# A nanobody against the helices and loop of bacterioferritin

A glutamate on one helix of bacterioferritin made a natural landmark for this nanobody, whose second binding loop, CDR2, gathered around it with hydrogen bonds from both backbone and side chains. The target, an iron-storage protein, came from Planctomycetota. Every structure and every change in binding described here came from a computer prediction, with nothing measured in the lab.

The target sequence: MATSRNIDVLNQLLMLQRYSLPTYVEGVSPWSRAGDERAAATLAQMVAAQKAMAARIAELIIERDGRIAKGGFPMEFTDLNMLSLEYLVRESIELQRPVIAEIEGCIERLRGDAEARHLAEELLGQEKGHLENLEETTKVLV

The starting nanobody: QVQLVESGGGLVQPGRSLRLSCAASGYDLQFAVVAWYRQAPGKQRELVASIFLTSIIKYADSVKGRFTISRDNGKNTVYLQMNSLKPEDTAVYYCNVLGTDYWGQGTQVTVSS

This is the structural model for those sequences.
Amino acid sequence: MATSRNIDVLNQLLMLQRYSLPTYVEGVSPWSRAGDERAAATLAQMVAAQKAMAARIAELIIERDGRIAKGGFPMEFTDLNMLSLEYLVRESIELQRPVIAEIEGCIERLRGDAEARHLAEELLGQEKGHLENLEETTKVLV
Amino acid sequence: QVQLVESGGGLVQPGRSLRLSCAASGYDLQFAVVAWYRQAPGKQRELVASIFLTSIIKYADSVKGRFTISRDNGKNTVYLQMNSLKPEDTAVYYCNVLGTDYWGQGTQVTVSS
């Protein structure tokens, strides 16, 4: 039986996926510009993966009779919505490191719930992959 | 029914420390972005620090290395530890849940010889 604490941890992971910087930028600005196609594709793939994972996390919360928490985008994202795609990729890299650290902490707190812990470990791998892809993108934006 | 209550302000000498608290009732801070703002007389309100979850933290350049934001979810409270205070830090400090109209009443910090 899932505890209230485990529902809270799942909601924290959900907030990281629903309110990511790439998702914020997708919602307010198109990324199309000649020469930026690789960066735009990397960020778009990241958004698609995060939306899919958010849906899986939300489904698990509901299966556990939990309630979906209300969240929102951080204030610092609103400062970034008018910047170049190159700058947004670099900011996403810097934000990804504390996101990964947060997920690692969540995994520790999900002891005793093998399904939730497995999903969180899958999410950790996904977000580390996103960091690698973002870092590769900066190598060609020089 | 949502209340944010700031506390911990006061008059201190330069170089001293204060810890501000923002305690919430009627709202669960653990899933929110919580921010500290300050407003000095005749100046616009400015962001001081924000925290999302445990490790997604932002500081204004003017306070980096001196101020630390943290939270205690068991007490539904966010803290601002202010070290090495300077006269320029004199302001009313407010907490806010970003994306909402939920603000505290403010707590005065005065740094003066």
């Amino acid at each position: 039986m899932a505890t209230s604490r485990n529902i809270d941890v799942l909601n924290q992971l959900l907030m990281l996926q629903r309110y990511s910087l790439p998702t914020y930028v997708e919602g307010v600005s198109p990324w199309s510009r000649a020469g930026d196609e690789r960066a735009a594709a990397t960020l778009a793939q990241m958004v698609a993966a995060q939306k899919a994972m958010a849906a899986r996390i939300a489904e698990l919360i509901i299966e556990r009779d939990g309630r979906i928490a209300k969240g929102g985008f951080p204030m610092e994202f609103t400062d970034l919505n008018m910047l170049s795609l190159e700058y947004l990729v670099r900011e996403s890299i810097e934000l990804q490191r504390p996101v990964i650290a947060e997920i690692e902490g969540c995994i520790e707190r999900l002891r005793g719930d093998a399904e939730a812990r497995h999903l969180a470990e899958e999410l950790l791998g996904q977000e580390k992959g996103h960091l690698e892809n973002l870092e590769e993108t900066t190598k060609v934006l020089v | 029914q949502v209340q944010l209550v700031e506390s911990g302000g006061g008059l201190v000498q330069p170089g001293r420390s204060l810890r501000l608290s923002c305690a919430a009732s009627g709202y669960d801070l653990q899933f929110a972005v919580v921010a500290w703002y300050r407003q000095a007389p005749g100046k616009q309100r400015e962001l001081v620090a924000s925290i999302f979850l445990t490790s997604i933290i932002k500081y204004a350049d003017s306070v980096k290395g001196r101020f630390t934001i943290s939270r205690d979810n068991g007490k539904n409270t966010v803290y601002l530890q202010m070290n090495s205070l300077k006269p320029e830090d004199t302001a009313v400090y407010y907490c806010n849940v970003l994306g909402t109209d939920y603000w505290g009443q403010g707590t005065q910090v005065t740094v003066s010889s």

Residues are numbered sequentially along each chain, without an antibody numbering scheme. The landmark was the target's Glu102, held by the binder's Thr54 and Ser55. On another target helix, Asp8, Asn11 and Gln12 met the binder's Phe31, while a target loop from Ala69 to Pro74 led into Met75. Each mutant carried substitutions in the nanobody and was compared with the running best.

## CDR2 and CDR1 against the helices

The first mutant, Leu53Phe, sent computed binding down. The binder's leucine had nestled among the target's Gln12, Leu16 and Glu102, and with phenylalanine the nanobody could not be placed reliably. A rigid ring may have fitted this spot between helices less well than a branched aliphatic chain.

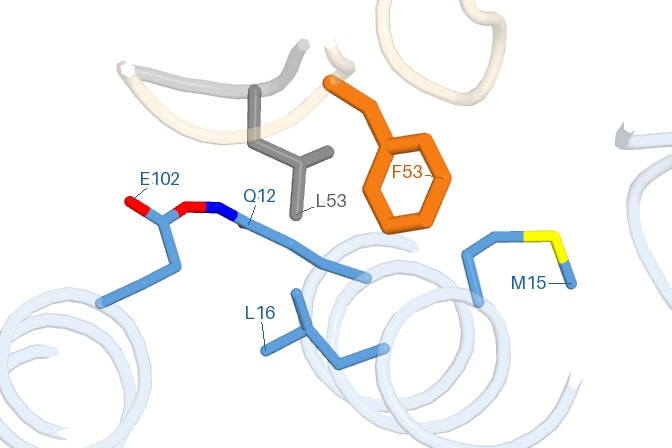
Leu53Phe near the target's Gln12, Met15, Leu16 and Glu102, with the old side chain gray, the new one orange and target residues blue. Dashes in these pictures mark polar contacts in a single prediction; the description keeps to bonds found in a majority of the models.

With Phe52Leu + Ser55His, computed binding went down, and the docking was uncertain. The binder's Phe52 had rested on the target's Met15 and Pro74, while Ser55 had hydrogen-bonded to target Glu102 and the backbone of Pro98. Either a smaller hydrophobic surface or disturbed hydrogen bonds could have been responsible.

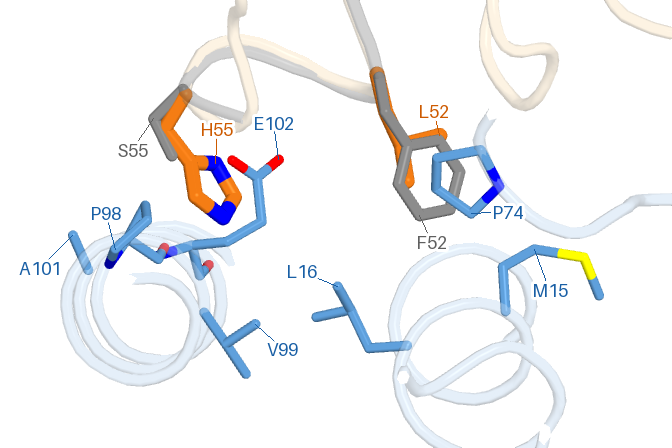
Phe52Leu + Ser55His laid onto the earlier design's pose, with target residues including Met15, Pro74, Pro98 and Glu102.

Gln30Asp lowered computed binding. The binder's glutamine had formed a hydrogen bond with the target's Gln12, and the mutant had no dependable binding position. Aspartate is shorter, cannot donate a side-chain hydrogen bond and would bring negative charge near the target's Asp8, any of which might have hurt.

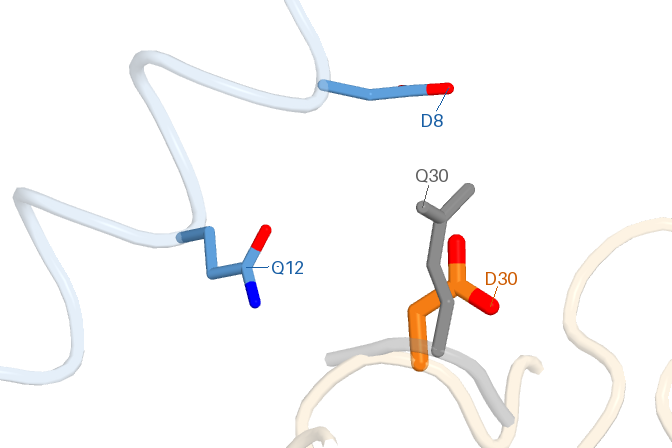
Gln30Asp beside the target's Asp8 and Gln12.

Computed binding fell with Leu53Arg + Ser55Tyr. The substitutions replaced the binder's leucine against target Leu16 and its serine at target Glu102 with much larger residues, and no clear arrangement emerged. Arginine might seem a natural partner for glutamate, but any attraction was apparently not enough to rescue this pair.

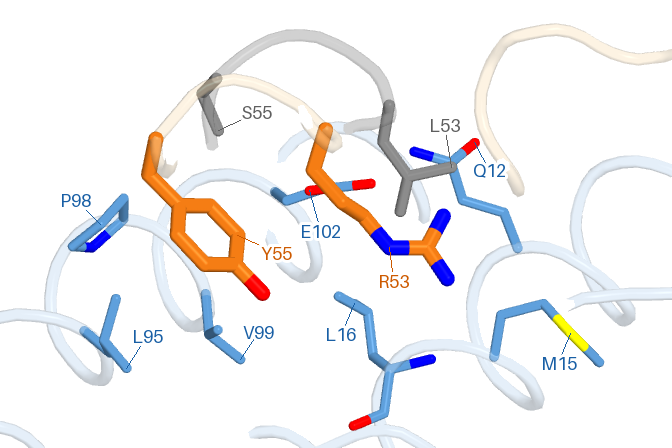
Leu53Arg + Ser55Tyr among target residues including Gln12, Leu16, Pro98 and Glu102.

Val33His + Ser55His raised computed binding and became the running best. The binder's His33 lay against the target's Pro74, as valine had. His55 gave up serine's bond to the target's Pro98 backbone, but kept the hydrogen bonds to Glu102 and added packing against Pro98, Ala101 and Glu102. Histidine can offer a polar nitrogen and a flat surface at once, which plausibly suited this patch. The binder's Ile56 also reached target Val99, while its Lys58 left target Glu76.

The credit could not be divided between the two histidines. Still, His55 was evidently tolerable, which cast suspicion on Phe52Leu in the earlier pair.

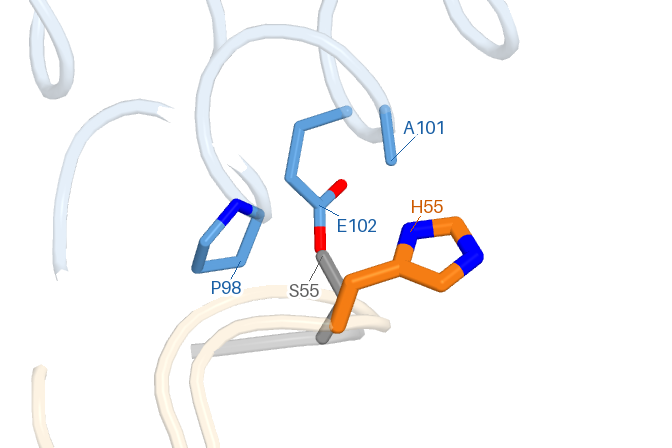
Ser55His with the target's Pro98, Ala101 and Glu102.

## CDR3 and the edges of the site

His55Gly + Leu98Gly drove computed binding sharply down. This removed the binder's ring at target Glu102 and its CDR3 leucine on target Pro74, leaving no trustworthy model of the complex. Glycine offers no side chain and loosens a loop, so both parts of the interface may have suffered.

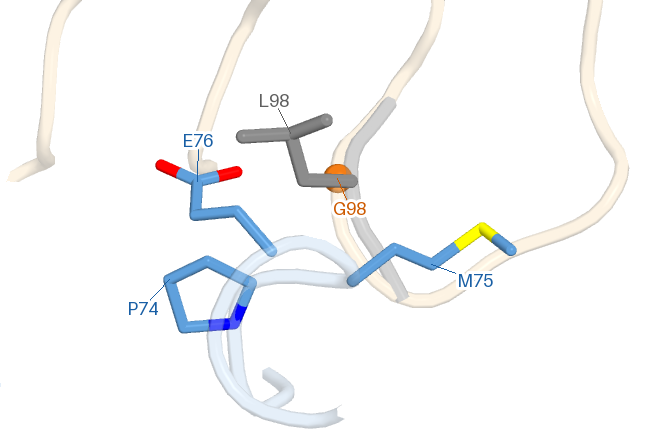
Leu98Gly laid onto the earlier design's pose, near the target's Pro74, Met75 and Glu76.

For Ile56Val + Thr100Tyr, computed binding dropped steeply. The binder's Ile56 had covered the target's Pro98 and Val99, whereas Thr100 had only grazed target Met75. Valine may have offered too little hydrophobic surface, or tyrosine may have disturbed CDR3, but the placement was too uncertain to tell.

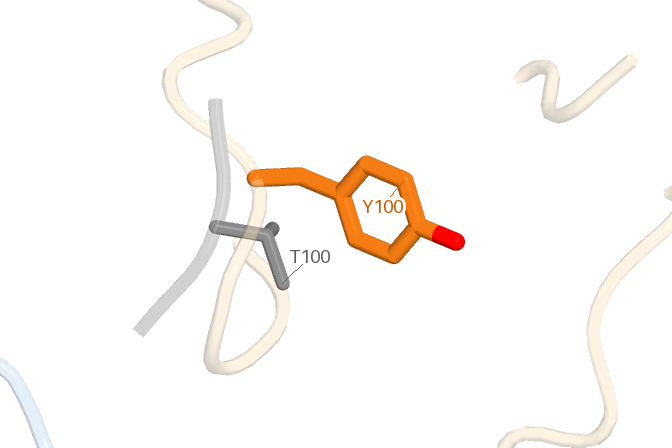
Thr100Tyr laid onto the earlier design's pose, with no target residue close enough to be drawn.

Gly99Phe produced a large fall in computed binding. The binder's glycine had brushed the target's Phe73, Pro74 and Met75, and the mutant had no convincing docked position. The contacts did not reveal why.

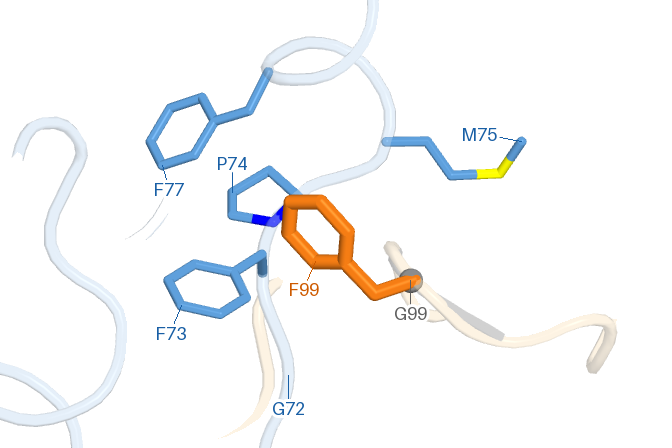
Gly99Phe laid onto the earlier design's pose, beside the target's Gly72, Phe73, Pro74, Met75 and Phe77.

Computed binding went up with Tyr27Asp + Ile56Phe, and both were carried forward. Neither tyrosine nor aspartate at binder position 27 touched the target consistently. Phe56 kept isoleucine's contacts with the target's Pro98 and Val99 and extended to Leu16 and Glu102. A broad ring spanning the two helices was the likelier source of the gain, although it was not tested alone.

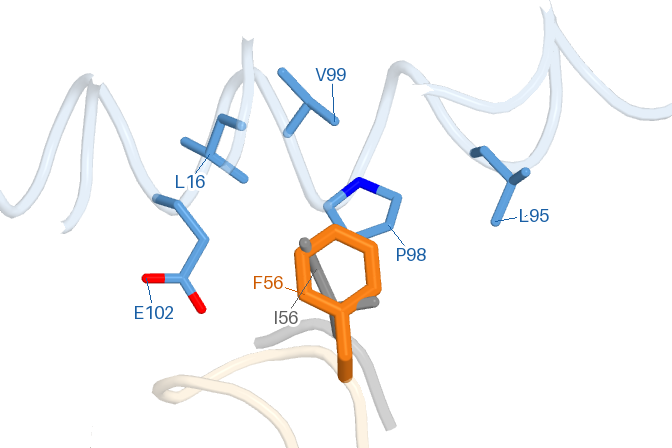
Ile56Phe with the target's Leu16, Leu95, Pro98, Val99 and Glu102.

## Along the target's loop

Leu98Asp increased computed binding and joined the running best. Where the binder's leucine had simply leaned on target Pro74, aspartate lay against both Pro74 and Met75 and hydrogen-bonded to the Met75 backbone. The binder's His33 also gained a bond to the backbone of target Gly72. Exposed backbone amides can donate hydrogen bonds to a carboxylate, which may explain its success beside hydrophobic side chains.

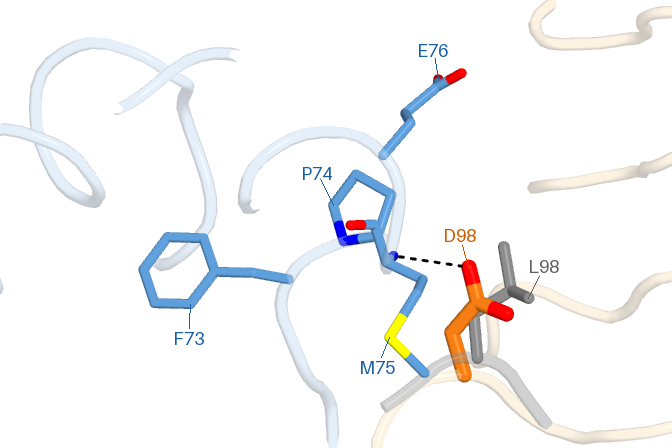
Leu98Asp beside the target's Phe73, Pro74, Met75 and Glu76.

Gly99Tyr left computed binding about level and was not kept. Glycine had only skimmed target Met75, whereas tyrosine settled against target Gly72. The binder's Asp98 lost its bond to the Met75 backbone and its Gln30 left target Asp8, though an unfavorable approach of binder Asp28 to Asp8 also disappeared. Gains and losses may have cancelled. Since phenylalanine had fared so badly here in an earlier background, ring size alone could not explain both results.

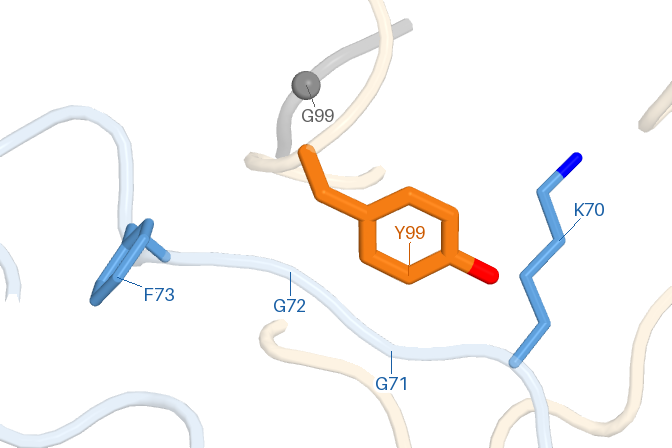
Gly99Tyr near the target's Lys70, Gly71, Gly72 and Phe73.

## Glu102 and the CDR1 flank

With His55Lys + Asp98Thr, computed binding plunged, and the complex could not be modelled with confidence. The pair took away the binder's histidine at target Glu102 and its carboxylate at the target's Met75 backbone. Lysine's positive charge did not make up for these changes, though the share of each remained unknown.

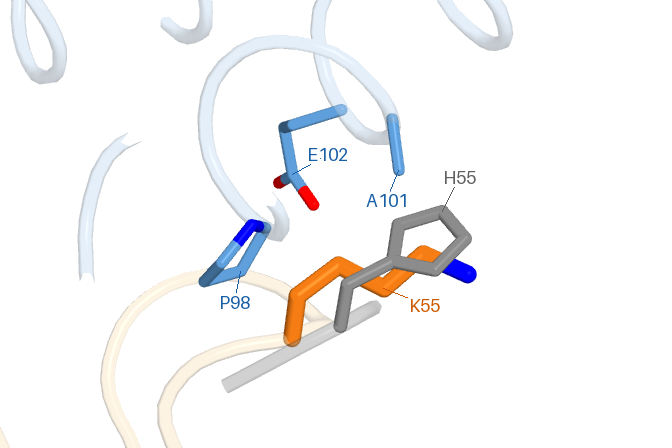
His55Lys with the target's Pro98, Ala101 and Glu102.

His55Ala brought computed binding down. Alanine still touched the target's Pro98 and kept the backbone hydrogen bond to Glu102, but lost the side-chain bond and the packing on Ala101 and Glu102. The binder's Thr54 gained a bond to that glutamate, while Phe56 slipped off it. This single substitution indicated that the histidine side chain contributed in its own right.

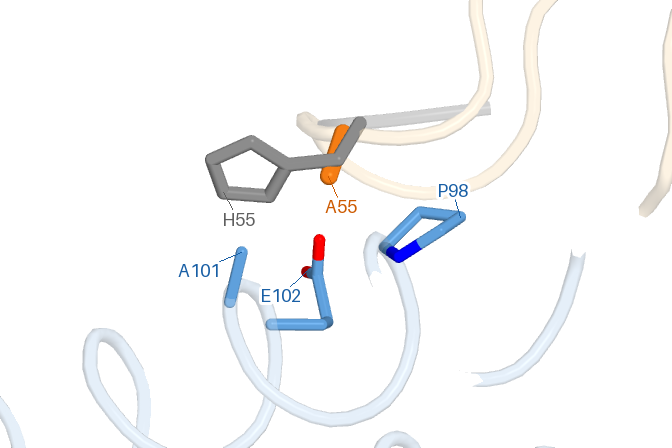
His55Ala with the target's Pro98, Ala101 and Glu102.

Asp27Tyr lifted computed binding greatly, making a new running best. The binder's aspartate had scarcely reached the target's Lys70, while the restored tyrosine packed against it, a reminder that lysine has a long hydrocarbon stem for a ring to rest on. Elsewhere, binder Tyr37 met target Met75, binder Leu47 met target Glu76, and binder Phe52 met target Leu16. The binder's Asp28 moved away from the like-charged target Asp8, and its Gln30 also let go of Asp8. The benefit probably involved this wider resettling, and it suggested that Phe56 had earlier succeeded despite Asp27.

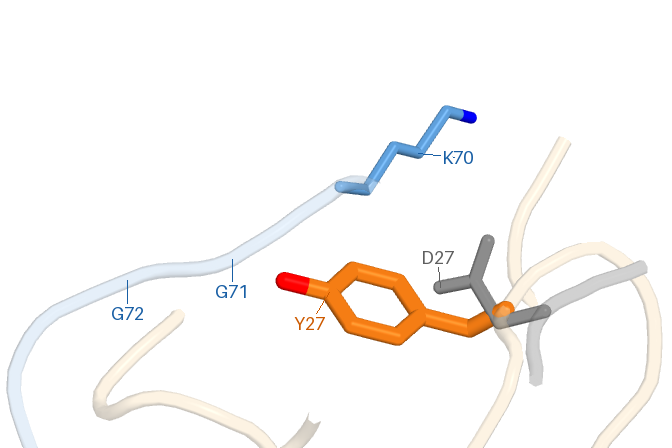
Asp27Tyr near the target's Lys70, Gly71 and Gly72.

Tyr27Gln + Phe31His reduced computed binding. The binder's Gln27 made only glancing contact with target Lys70. His31 kept most of phenylalanine's neighbors and hydrogen-bonded to the target's Asp8 backbone, but lost Met15. The binder's Asp28 and Gln30 returned toward Asp8, while its Phe52 left target Leu16 and its Asp98 lost a bond to the target's Gly72 backbone. The new hydrogen bond apparently did not repay these losses.

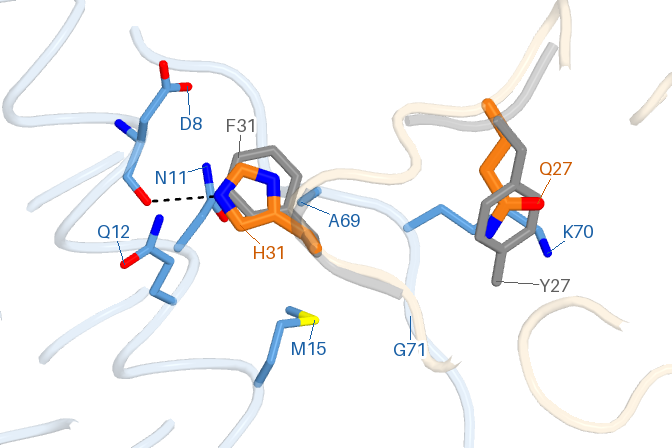
Tyr27Gln + Phe31His with target residues including Asp8, Gln12, Met15, Ala69 and Lys70.

## What this target wants

The best design overall was the one obtained with Asp27Tyr, which differed from the start by Val33His + Ser55His + Ile56Phe + Leu98Asp. Its computed binding was far higher, and its interface was predicted with confidence.

The final nanobody: QVQLVESGGGLVQPGRSLRLSCAASGYDLQFAHVAWYRQAPGKQRELVASIFLTHFIKYADSVKGRFTISRDNGKNTVYLQMNSLKPEDTAVYYCNVDGTDYWGQGTQVTVSS

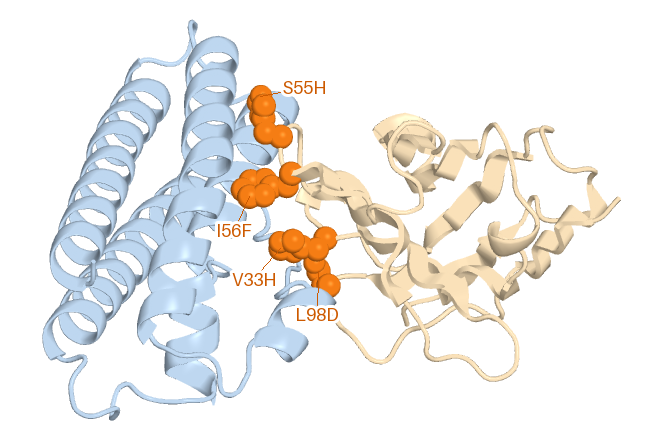
The final complex, with the target pale blue, the binder pale orange and side chains that differ from the start as orange spheres.

On the helices, the predictions favored a histidine at binder position 55 that both packed and hydrogen-bonded at target Glu102, supported by the backbone of binder Thr54. Around it they favored hydrophobic cover: the binder's Phe56 over target Leu16, Pro98 and Val99, its Leu53 and Phe52 at Leu16, and its Phe31 across Asp8 to Met15.

Along the target's loop, they favored an aromatic Tyr27 on target Lys70 and polar partners for exposed backbone. In the final model, the binder's His33 and Asp98 both bonded to target Gly72, and its Gly99 paired backbone to backbone with target Phe73. The binder's Tyr37, Asn96 and Trp103 surrounded target Met75.

The predictions argued against bulkier residues at binder position 53, stripping the side chain at 55, and aspartate at 27 or 30, while rings at 99 brought no gain. Pairs that placed a positive charge near target Glu102 also lost, so close packing with well-placed hydrogen bonds looked a better guide than charge matching alone.